Scientist: The target is the urease accessory protein UreF, from Alphaproteobacteria.

Target sequence: MSTPINDKILTVMQWLSPAFPIGSFAYSHGLEWAISTGCLIDAATLEGWITDVLEYGSGRTDAIILALAVRGVLPFDKLNAMSLALCASQERLSETQTQGQATGKVMRDVWKIGCEEMVLPVALGAAAAHRSIPVDLIVPAYLHAFSSNLISVAVRLVPVGQTQGQRVLLALHPLIDALAQEASNADLDDLTSCTFLSDVASMRHETQIPRIFKT

Starting minibinder: SSAKKKAKKAVEVLFESRGGRPEDGPVQRFELAFLLEGEGQEAYMELLAAVVAYIASDEDDDDDSPEAKEFEAKADEVFAKLDELEARLSA

Predicted structure:
Amino acid sequence: MSTPINDKILTVMQWLSPAFPIGSFAYSHGLEWAISTGCLIDAATLEGWITDVLEYGSGRTDAIILALAVRGVLPFDKLNAMSLALCASQERLSETQTQGQATGKVMRDVWKIGCEEMVLPVALGAAAAHRSIPVDLIVPAYLHAFSSNLISVAVRLVPVGQTQGQRVLLALHPLIDALAQEASNADLDDLTSCTFLSDVASMRHETQIPRIFKT
Amino acid sequence: SSAKKKAKKAVEVLFESRGGRPEDGPVQRFELAFLLEGEGQEAYMELLAAVVAYIASDEDDDDDSPEAKEFEAKADEVFAKLDELEARLSA
């Protein structure tokens, strides 16, 4: 008898919960800069900013890396090395490495899974593969948790109420679903293309989002 | 591991030849490429694809390996194209 789907759902909910000890490192996506420059001031601009981070920032890239890791199409050390080499800024690299290290420690201590010293999406993907968690479960859940984390930070810094934040998160569901479907079937060419688009978008948005190439 | 060494080499090749520092991140000096016409962006896409292919290969991690030399040659080709584009648009 296969593992009940309820166990896999509960495990994913646990890994992606705010209580999971990876911390919140939303600053690497330009949130504080967007707030300080007046680009992010309300619910509508918050939705727009998160949409950009999901489509042209690390959201899509993380989803693709996570999906590739879950599907086991490449060794995890190669996926991790690609993530390190393709990362556009030291700030984002440090954040995803720190989150991945924290994730890996808990995975070893609680689930006996060896996924230490990996960036966050690789660590979660390795753990999901070990636990036979479906790609079409963990990828949309990851993107939802990613978005929810950014909203949680933003509502503390911008005049956006908690209820408005939930409306923003609900409004993002179609994008999350579309990105998850694309990422679940992605290959290495998609990783290349996603990285290219993210870098182009970052350059085009220099006045609204800090250029990730200035450290 | 071999993949980690390849990633470090890829970052060094991508950015040191353009005045960047490996520890600052991978792309500081490609700002000019994004200001050039779509040809600069196409060259950057080719370089990203070469990085992915190099790291994905099953070859050893020797700096003198055929795979490392092939990657360096591809990077040199792309950088030569970018230099030509920069000169043409700066004239």

All structures and effects on binding are computed predictions, untested by experiment.

What does E31D+D58L do to the binder?

Colleague: It ranks lower than the start, which remains the template. Shortening E31 in helix 2 loses its contact with target M203, while loop residue 58 trades a salt bridge to target K78 for a backbone hydrogen bond. The binder also shifts, and either swap could be responsible.

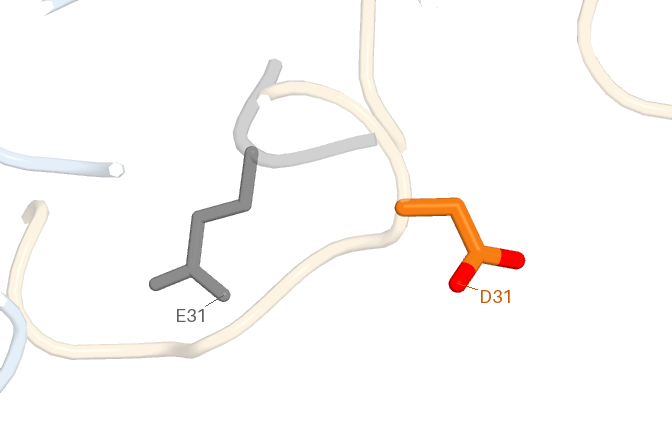
E31D, with the old binder overlaid on the new pose and no target residue nearby; close-ups show old side chains gray, new ones orange and target residues blue. Dashes in these pictures mark polar contacts in a single prediction; a bond that most other predictions lack is treated as absent in the text.

Scientist: How about K4R+E23D+V52I+I55E?

Colleague: That ranks far lower, with no reliable placement of the binder. In the template's helix 3, V52 rests against target M82 and L188, and I55 against K78, A81 and M82. A carboxylate probably suits this largely nonpolar patch poorly, though I55E is not isolated.

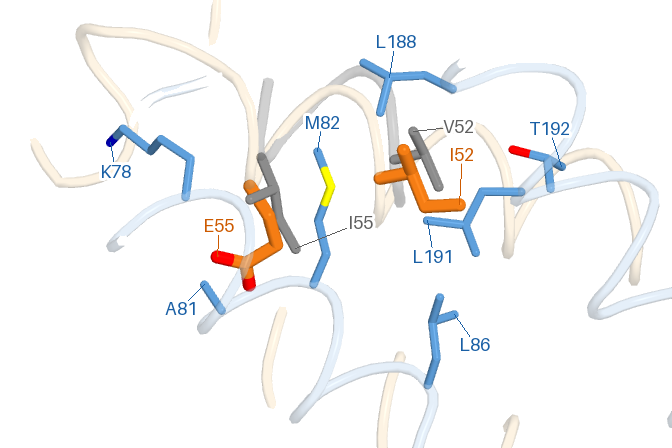
V52I and I55E near target K78, A81, M82 and L188.

Scientist: And A3V+A7W+E23H+Q41W?

Colleague: Far lower too, and the binding arrangement is uncertain. The small helix 1 residues A3 and A7 sit against target K78 and A81, while binder Q41 meets target F196. Bulkier replacements may crowd these sites.

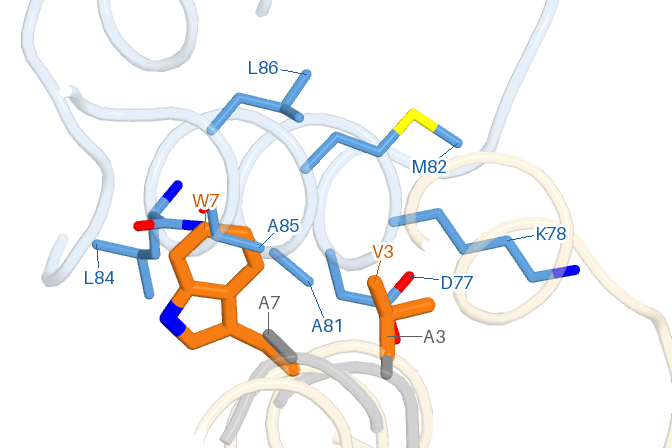
A7W and A3V overlaid on the earlier pose, near target K78 and A81.

Scientist: What happens with L48Q+A49Y?

Colleague: The design ranks lower. In helix 3, L48 lies against target T195 and F196; Q48 instead meets L86 and hydrogen-bonds to the S193 backbone. Binder Y49 reaches target T192. The binder moves and gains helix 1 contacts, but its Q41 also leaves F196, suggesting that covering this aromatic ring matters.

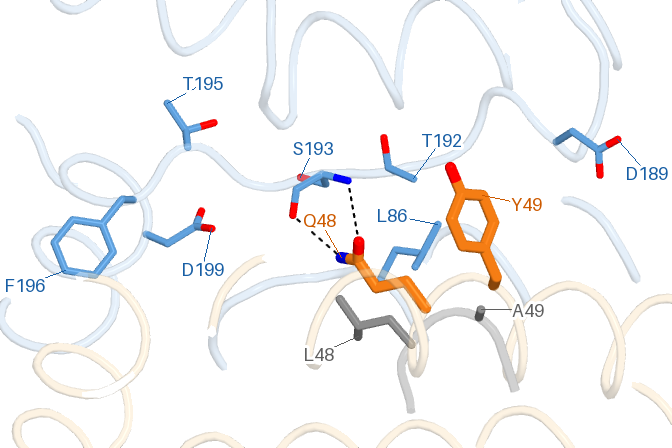
L48Q and A49Y with target L86, T192, S193 and F196.

Scientist: Where does D24N+F34I land?

Colleague: About level, so the template stays. Isoleucine in helix 2 preserves the phenylalanine's nonpolar contacts with target V200 and M203. Binder loop position 24 has no lasting contact either way.

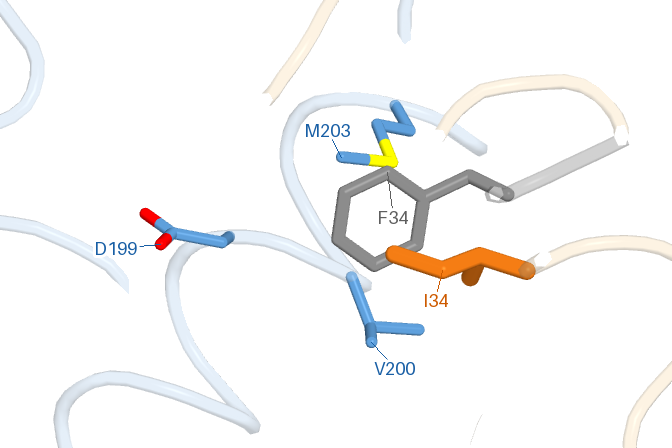
F34I beside target V200 and M203.

Scientist: What about G25Y+M45R?

Colleague: This step ranks far lower. M45 in helix 3 lies against target S193 and F196, whereas arginine only grazes T192. The binder shifts, and its L48 loses F196 too. Uncovering that ring is a plausible cause, although replacing the loop glycine could alter the backbone without touching the target.

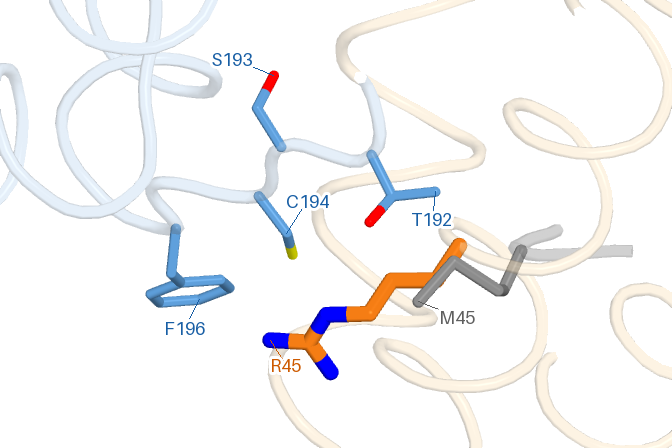
M45R near target T192, S193 and F196.

Scientist: And V11F+D24N+V27Q+I55Q?

Colleague: It ranks far lower and yields no dependable pose. Binder I55 again turns polar beside target A81 and M82, while V11, against target A85, becomes much larger. Either could spoil the fit, but the swaps cannot be separated.

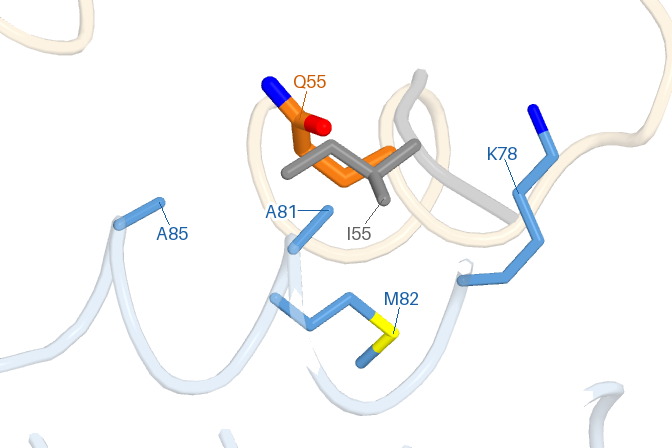
I55Q with target K78, A81 and M82.

Scientist: How does V11I+F34K compare?

Colleague: Its rank is essentially unchanged, and neither swap is kept. Binder I11 touches target A85 just as valine does. K34 gives up target V200 and M203, so those contacts from position 34 appear dispensable.

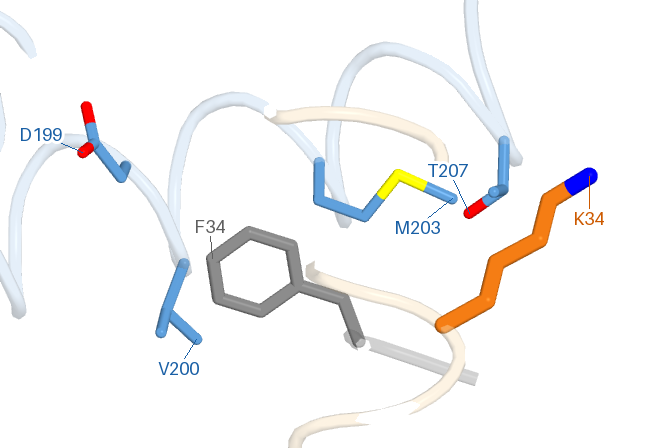
F34K near target V200 and M203.

Scientist: What comes of V11M+F30Q+M45L+E86R?

Colleague: It ranks higher and becomes the template. The longer, flexible M11 reaches target L84 as well as A85, and L45 retains target F196. Neither Q30 nor R86 on the binder makes a persistent contact. The binder settles differently: its F34 disengages, while R29 forms a salt bridge with target E206, L32 meets M203 and L36 meets F196. This new seating of helix 2 may explain the gain, but no single swap can take credit.

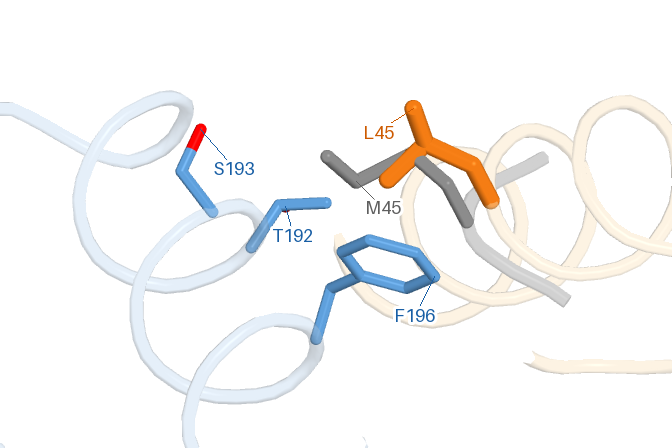
M45L beside target S193 and F196.

Scientist: From there, what does M11I+S17A+E37K+A68S do?

Colleague: It ranks far lower, without a trustworthy placement. In the template, E37 in helix 2 touches target M203 and pairs with R204, so lysine would bring like charges together. That repulsion may contribute, as may losing the reach of binder M11.

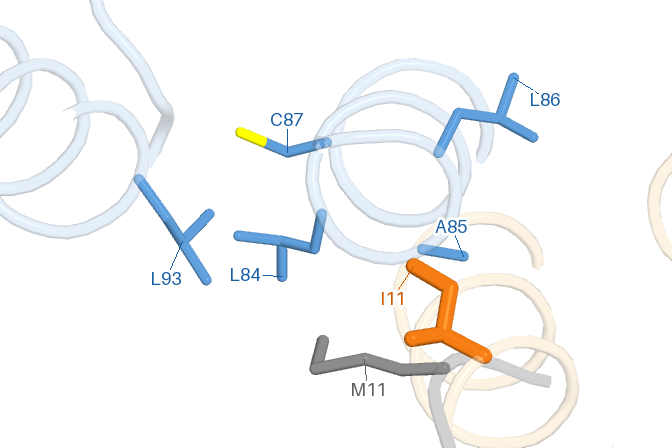
M11I overlaid on the earlier pose, near target L84 and A85.

Scientist: And F34D+K74R?

Colleague: This pair ranks higher, and both swaps join the template. Binder position 34, disengaged until this step's aspartate, now forms a salt bridge with target R204. Binder R18 also gains target L86, A88 and D199. Since position 74 in helix 4 stays out of contact, the new charge pair is the likelier cause, though it is not isolated.

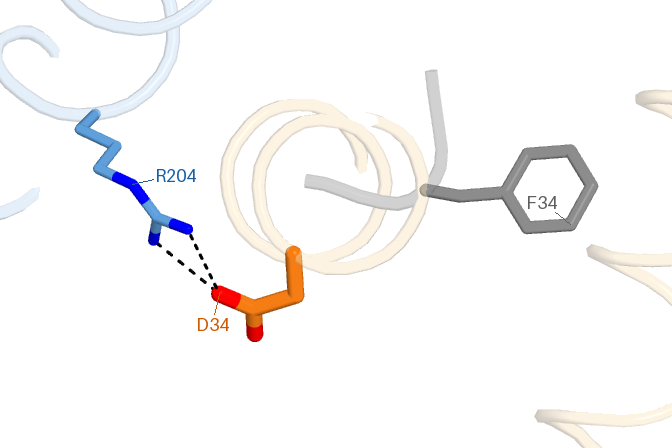
F34D and target R204, with the old binder overlaid on the new pose.

Scientist: How does R18P+E37P fare?

Colleague: Far lower, with the pose left uncertain. Binder R18 pairs with target D199 and hydrogen-bonds to the L86 backbone, while binder E37 touches V200 and pairs with R204. Proline cannot supply those polar interactions and, lacking a backbone amide hydrogen, may also distort helices 1 and 2.

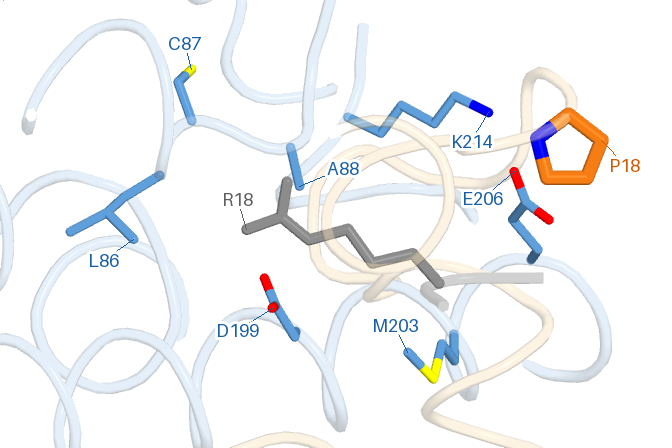
R18P overlaid on the earlier pose, near target L86, A88 and D199.

Scientist: What about A7T+I55Y?

Colleague: That ranks lower. Binder position 7 moves from target A81 to L84 and A85. Y55 keeps target A81 and M82 and adds A85, but loses K78, as does the backbone of binder A56. The larger side chains may loosen the hold around K78.

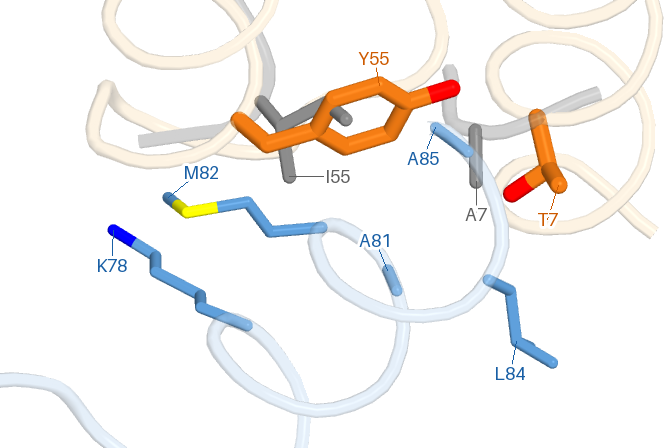
I55Y and A7T with target K78, A81, M82, L84 and A85.

Scientist: And Q30W+A56Y?

Colleague: Lower again. Y56, at the end of helix 3, keeps its backbone bond to target K78 and adds L74 and M82. However, Q30 in the current template lies against target R204 and hydrogen-bonds to T207, and tryptophan does neither. That loss may outweigh the added packing.

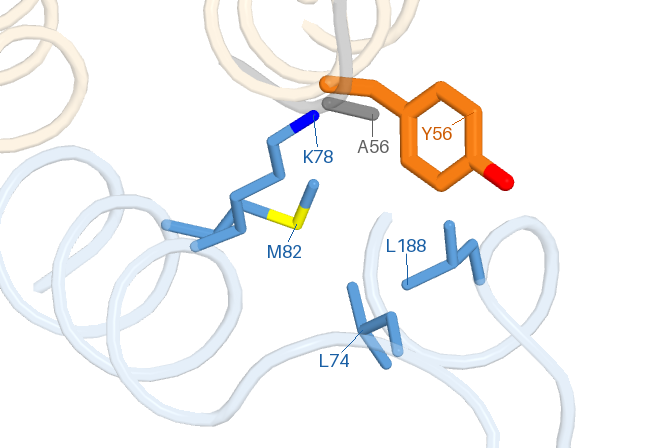
A56Y near target L74, K78 and M82.

Scientist: Where does M11I+Q30Y come out?

Colleague: It ranks far lower. I11 keeps target A85 but loses L84, and Y30 loses target R204 and T207. The binder shifts, breaking its R18 bond to the target's L86 backbone. Isoleucine appears tolerated in place of valine earlier, but may be a poor substitute for methionine; either swap could contribute.

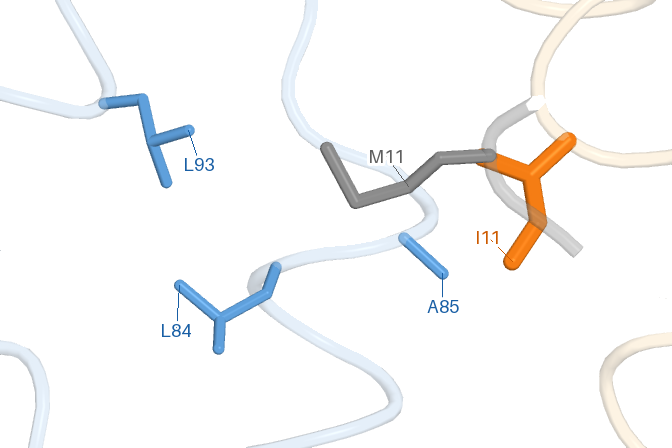
M11I beside target L84, A85 and L93.

Scientist: What does R29V+Q30Y give?

Colleague: A far lower rank. Valine cannot keep the salt bridge to target E206, and Y30 only brushes target M203. Binder R18 and A33 lose contacts too, which suggests these polar helix 2 residues help seat a wider stretch of interface.

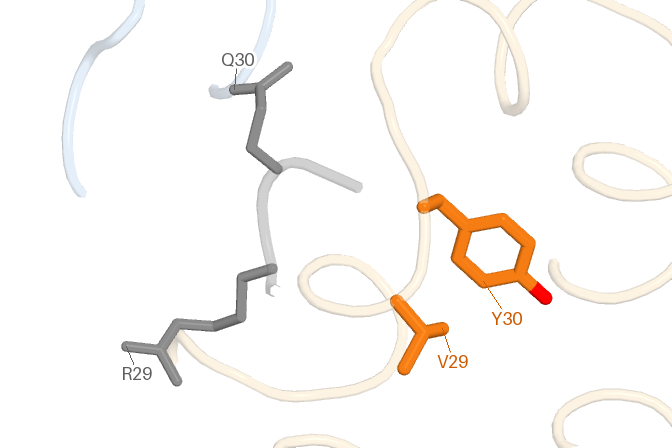
R29V and Q30Y, with the old binder overlaid on the new pose and no target residue close enough to show.

Scientist: Which design is best overall?

Colleague: The one carrying V11M+F30Q+M45L+E86R and F34D+K74R. It ranks far higher than the start, and its interface is predicted with confidence.

Its sequence: SSAKKKAKKAMEVLFESRGGRPEDGPVQRQELADLLEGEGQEAYLELLAAVVAYIASDEDDDDDSPEAKEFEARADEVFAKLDELRARLSA

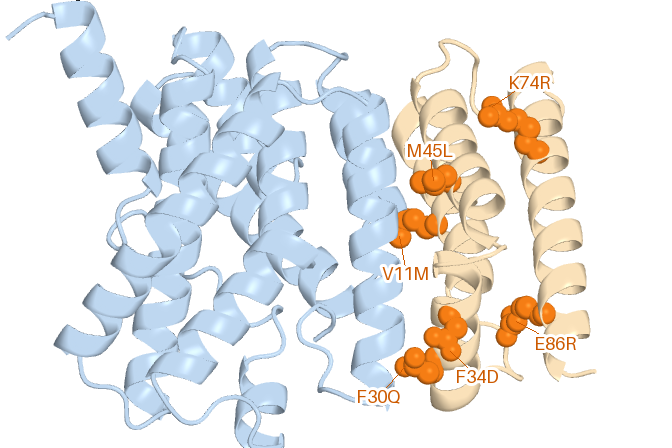
The final complex, with the target pale blue, the binder pale orange and side chains that differ from the start as orange spheres.

Scientist: So what does this target want from a binder?

Colleague: The predictions favor nonpolar packing alongside matched charges, though every step combines swaps, so individual preferences are inferences. In helix 1, they favor small A3 and A7 against target K78 and A81, and methionine at 11 reaching L84 and A85. In helix 3, Q41, Y44, L45 and L48 cover target F196, while aliphatic V52 and I55 fit around target M82. Binder L32 and L36 add packing against target M203.

The favored polar pairs, binder first, are R18 with D199, R29 with E206, Q30 with T207, D34 and E37 with R204, and D58 with K78.

The lower-ranked designs argue against polar or charged replacements at binder 45, 48 and 55, extra bulk at 3, 7 and 55, returning to an aromatic residue at 30, charge reversal at 37, and prolines in the contacting helices. New contacts do not reliably improve predicted binding when existing ones are lost in exchange.